User: The target is a DUF4351 domain-containing protein from a Planctomycetaceae bacterium.

Target sequence: MKESVTYQAILKEGREEGREEGREEGREEEARRILLALGTKRFGKPSTKVRRTVASITEPAVFEGLATRMLDVKSWADLLAQIE

Starting nanobody, numbered sequentially like the target: EVQLLESGGGLVQAGDSLRLSCAASGRTSDIKGMGWFRQAPGKEREFVAAIYLALNIIYYADSVKGRFTISRDNAKNTVYLQMNSLKPEDTAIYYCAAILSLLGRRRDDADSYDYWGQGTQVTVSS

Expert: All structures here are modelled, so every effect on binding is a prediction rather than a measurement.

User: The first trial makes L55F, Y59R, L102I and L103M. The binder's L55, L102 and L103 all touch target I83, L102 also through a backbone hydrogen bond, while its Y59 only grazes the target. Do these swaps damage the interface?

Expert: Yes, predicted binding suffers badly, and no reliable pose emerges. Reshaping the leucines together may spoil the hydrophobic fit around target I83, though no single swap can be blamed.

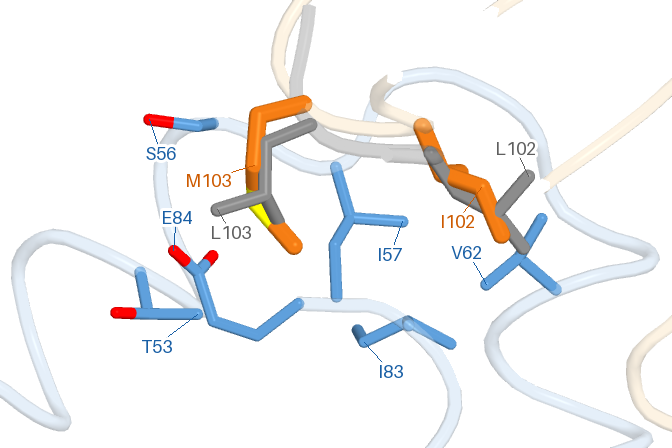
L103M and L102I near target T53, S56 and I83, with old side chains gray, new ones orange and target residues blue. Dashes in these pictures mark polar contacts in a single prediction; a bond that most other predictions lack is treated as absent in the text.

User: In the binder's CDR3, G104 makes a backbone hydrogen bond with target S56, and R106 rests against target E59. Should G104N with R106P be avoided?

Expert: Yes, predicted binding drops. N104 touches S56 without the backbone bond, P106 has no lasting contact, and binder R105 loses its bond to target T58, although binder Y59 gains one to E59. Proline's rigidity may distort the loop, but this trial cannot separate the swaps.

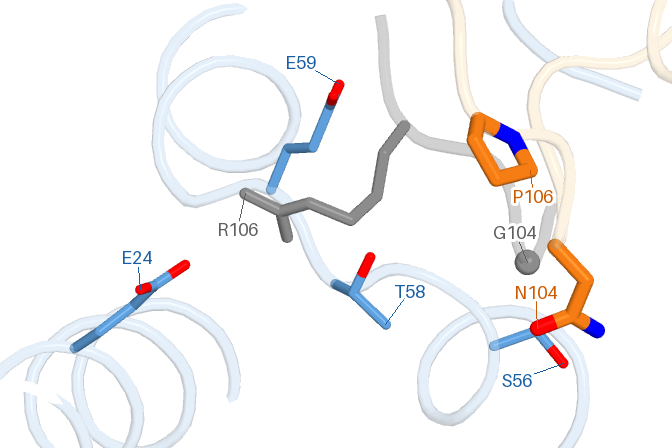
G104N and R106P beside target S56, T58 and E59.

User: Would L102Y with R105S be a step backward? Binder L102 sits against target I83, and R105 has a backbone hydrogen bond to target T58.

Expert: Yes, modelled binding worsens sharply, leaving no trustworthy pose. Tyrosine may be too bulky beside I83, though losing the arginine could also matter.

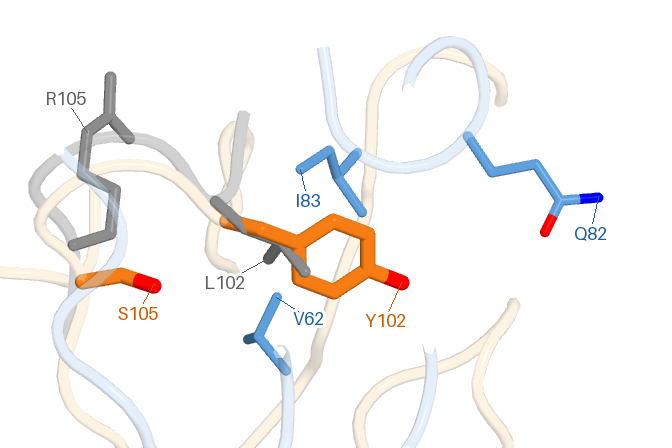
L102Y and R105S, with target V62, Q82 and I83.

User: Binder I57, in CDR2, lies against target A61 and V62, and L102 against I83. Does I57A with L102I harm the interface?

Expert: Yes, binding likely suffers greatly, and the binder cannot be placed with confidence. Alanine offers less hydrophobic surface to the target helix, while isoleucine branches close to the backbone and could disturb the pairing with I83.

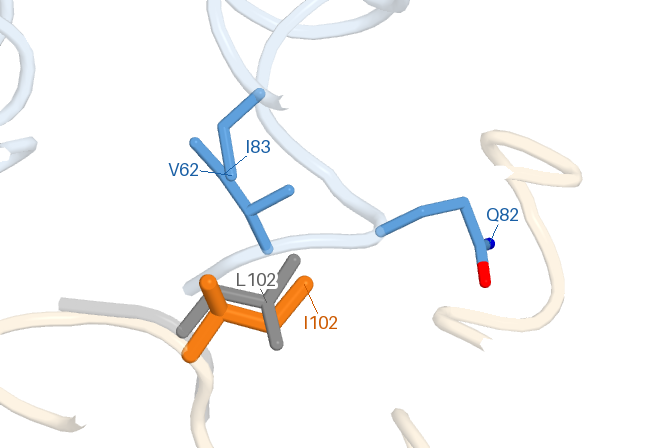
L102I near target V62, Q82 and I83.

User: Should Y59N, L102V, L103E and R106I together be avoided? Binder Y59 is marginal, L102 holds target I83, L103 nestles among target T53, S56, I83 and E84, and R106 meets E59.

Expert: Yes, predicted binding falls steeply, with no dependable pose. A glutamate at 103 would put negative charge beside hydrophobic I83 and acidic E84, which is one plausible cause among several.

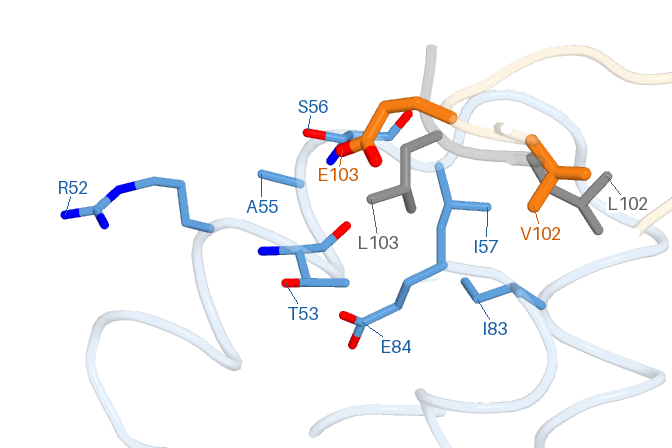
L103E and L102V laid onto the earlier design's pose, near target T53, S56, I83 and E84.

User: Would just Y59R and L103Q be a step backward? Binder Y59 skims target E59, A61 and V62, while L103 touches T53, S56, I83 and E84.

Expert: Yes, predicted binding worsens. R59 forms a salt bridge with target E59, but Q103 keeps only T53 and E84. Binder K32 and L55 also slip off I83, and R107 loses its backbone bond to E59. The new charge pair apparently cannot make up for the loosened packing.

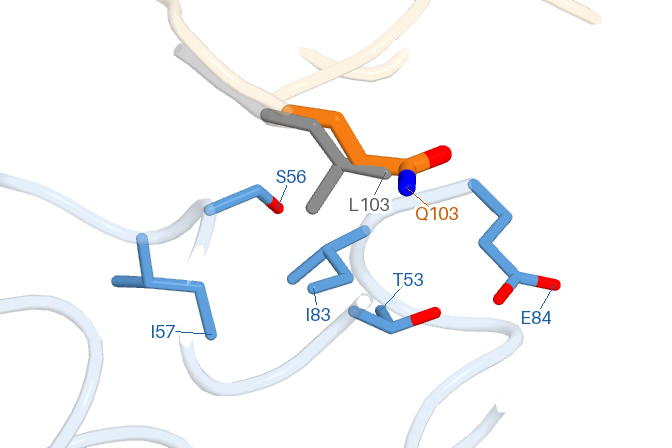
L103Q among target T53, S56, I83 and E84.

User: Binder A54 touches target Q82, and R107 holds target E59 by a salt bridge and a backbone hydrogen bond. Does A54V with R107H damage the interface?

Expert: No, it likely benefits binding, and this design becomes the incumbent. V54 still touches Q82. H107 keeps the backbone bond and trades the salt bridge for a hydrogen bond, while binder L103 loses S56. The shorter histidine may suit E59, but either swap could account for the gain.

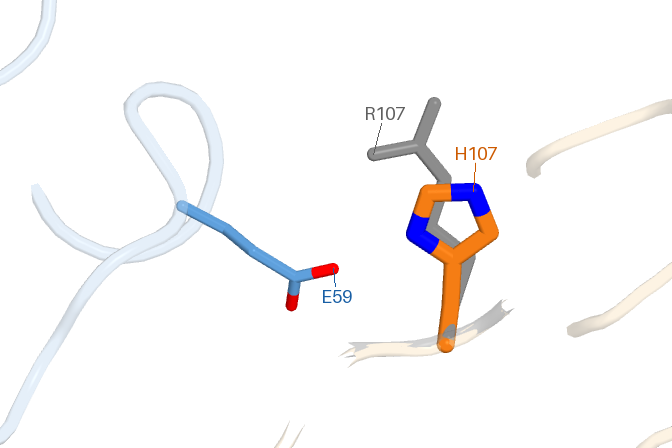
R107H beside target E59.

User: Should V54A, L102I, L103D and G104L together be avoided? In the incumbent, V54 touches target Q82, L103 touches T53, I83 and E84, and L102 and G104 pair their backbones with I83 and S56.

Expert: Yes, predicted binding drops heavily, and no convincing pose remains. Aspartate may be poorly tolerated near target I83 and E84, and the neighboring swaps could upset the backbone pairing.

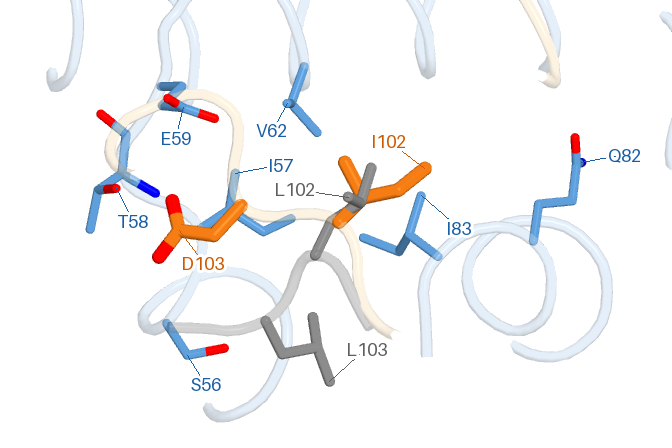
L103D and L102I laid onto the earlier design's pose, near target S56, V62 and I83.

User: Binder R106 now only brushes target T58 and E59. Would R106K alone be a step backward?

Expert: No, the prediction is more like standing still, so the incumbent stays. Lysine makes the same faint contacts and keeps the positive charge, which probably explains the tie.

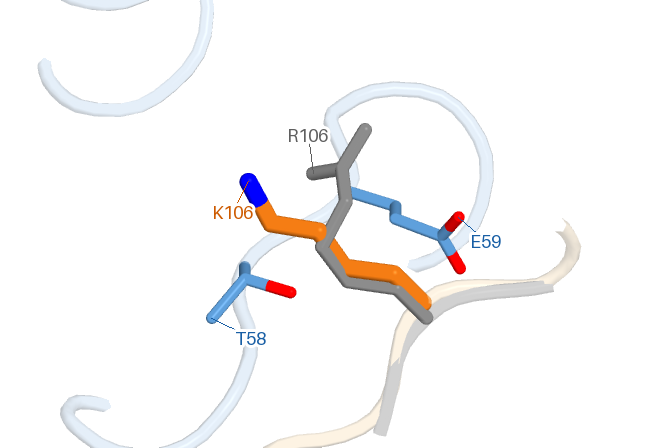
R106K near target T58 and E59.

User: Binder L55 rests on target V62 and G65, Y59 is peripheral, S101 hydrogen-bonds to the backbone of target I83, and L102 pairs with that residue. Do L55T, Y59R, S101N and L102E hurt the interface?

Expert: Yes, binding likely suffers severely, with no credible pose. Polar replacements for L55 and L102 probably match the hydrophobic V62 and I83 poorly, although the swaps are not tested separately.

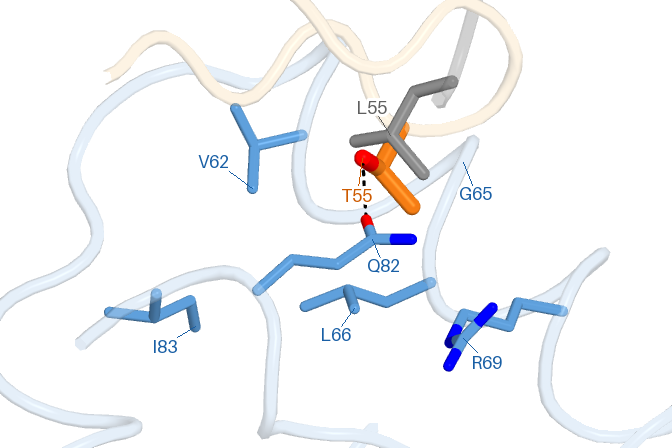
L55T near target V62, G65, L66 and I83.

User: Should G104N on its own be avoided, given the glycine's backbone bond with target S56?

Expert: No, it boosts predicted binding and becomes the incumbent. N104 keeps that bond and adds packing against S56, which binder L103 also touches again. The small polar side chain seems to fill space beside the serine. The earlier setback may therefore reflect R106P, although the background differed too.

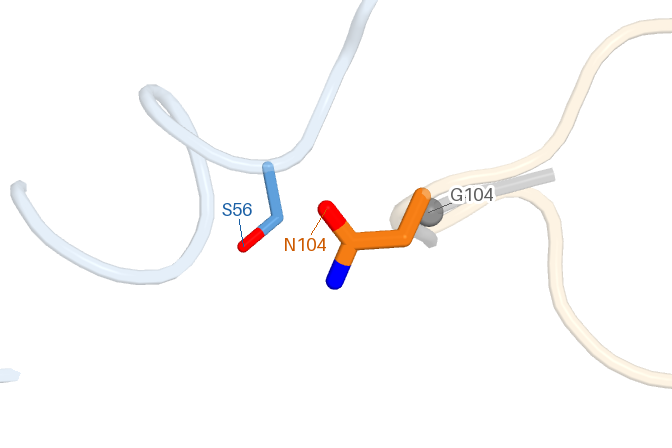
G104N beside target S56.

User: Binder I57 covers target A61 and V62. Would I57F be a step backward?

Expert: Yes, modelled binding worsens greatly. F57 keeps A61 but leaves V62 for target E64 and G65, and binder L103 loses E84. The ring seems to fit poorly where isoleucine sits, so hydrophobicity alone is probably not enough.

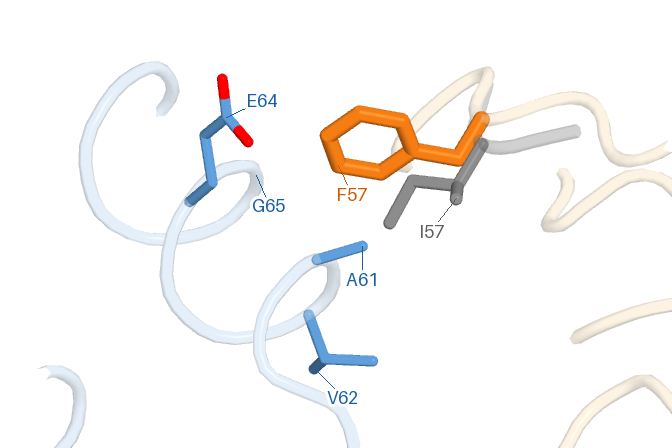
I57F against target A61, V62, E64 and G65.

User: Does V54A with R106K damage the interface? Binder V54 meets target Q82, and R106 lightly touches T58 and E59.

Expert: No, binding likely holds, and the incumbent stays. Both positions keep their contacts, and binder L55 gains target L66. Valine seems dispensable, which indirectly points to H107 for the earlier gain.

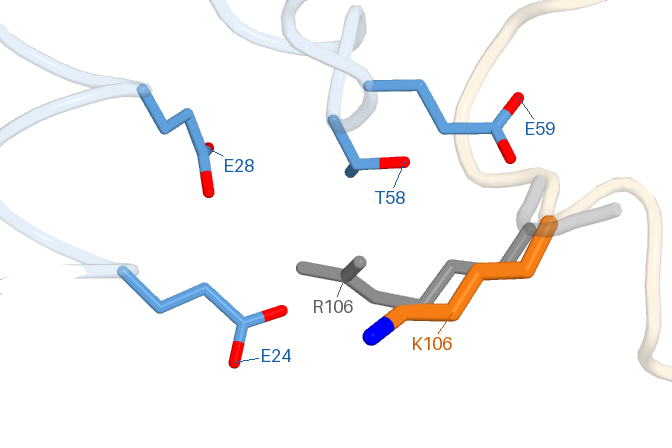
R106K with target E24, E28, T58 and E59.

User: Should R106K with A110L be avoided? Binder R106 skims target T58 and E59, and A110 has no lasting target contact.

Expert: Not necessarily; it is predicted to be neutral, and the incumbent stands. K106 remains marginal and L110 makes no steady contact, so the target probably sees little difference.

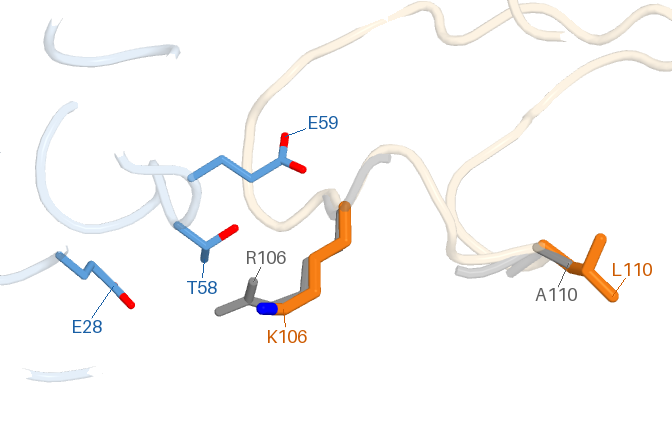
R106K and A110L, with target E28, T58 and E59.

User: Would V54A, I99R, R106K and A110L together be a step backward? Binder V54 touches target Q82, R106 grazes T58 and E59, and neither I99 nor A110 holds the target.

Expert: No, a predicted step forward, and all these swaps enter the incumbent. A54 keeps Q82, K106 settles against E59 and binder K32 reaches target E84, while N104 loses its packing on S56 and R105 its bond to T58. R99 and L110 make no steady contact, so the contacts explain little. I99R, the only swap absent from the neutral trials, might act through loop shape or charge, but it is never tested alone.

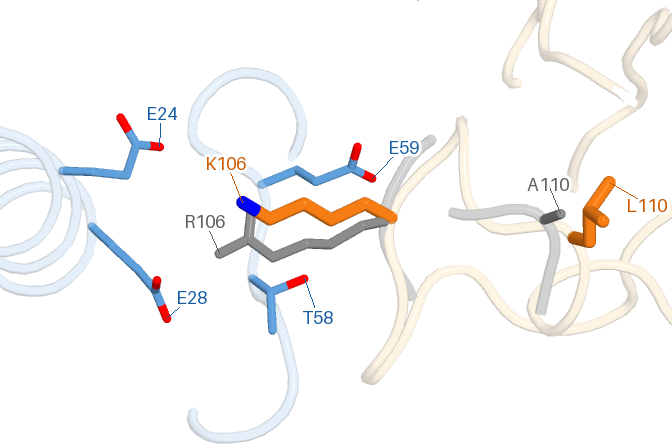
R106K and A110L near target E24, E28, T58 and E59.

User: Binder Y52 hydrogen-bonds to target E59 and touches V62, L55 covers V62 and I83, I57 covers A61 and V62, and S101 grazes I83 and E84. Do Y52L, L55G, I57S and S101G damage the interface?

Expert: Yes, binding likely suffers badly, and no reliable pose is found. Together they remove the tyrosine hydroxyl and much of CDR2's hydrophobic surface, probably leaving target V62 uncovered.

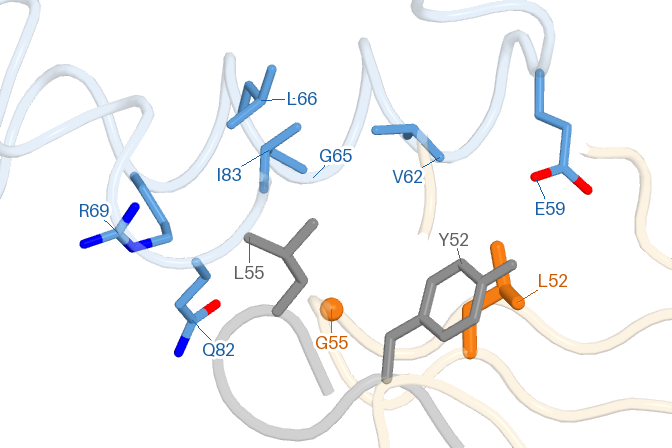
L55G and Y52L near target E59, V62 and I83.

User: Which design is best overall?

Expert: The incumbent, carrying I99R, G104N, R106K, R107H and A110L, with position 54 back to alanine. It has a confidently modelled interface and is predicted to bind far better than the start.

Its sequence is: EVQLLESGGGLVQAGDSLRLSCAASGRTSDIKGMGWFRQAPGKEREFVAAIYLALNIIYYADSVKGRFTISRDNAKNTVYLQMNSLKPEDTAIYYCAARLSLLNRKHDDLDSYDYWGQGTQVTVSS

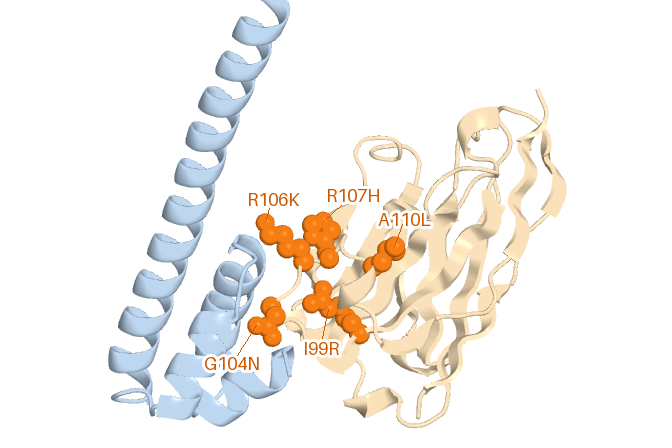
The final complex, with the target pale blue, the binder pale orange and side chains that differ from the start as orange spheres.

User: What does this target want from a binder?

Expert: The predictions favor aliphatic side chains over target A61, V62 and I83, supplied by binder L55, I57, L102 and L103, with K32 and A54 alongside at target Q82. They also favor CDR3 backbone hydrogen bonds, from L102 to target I83 and from N104 to S56. Asparagine at 104 is the only gain traced to a single swap.

Target E59 suits hydrogen-bonding partners, here binder Y52 and H107, and a salt bridge to it appears unnecessary. Binder position 54 accepts alanine or valine, and 106 arginine or lysine. R99 and L110 belong to the best design without a clear interface role.

The predictions argue against phenylalanine at binder position 57. Less certainly, because these swaps always come with others, they disfavor replacing L55, L102 or L103, especially with polar or acidic residues, shrinking I57, or putting proline at 106.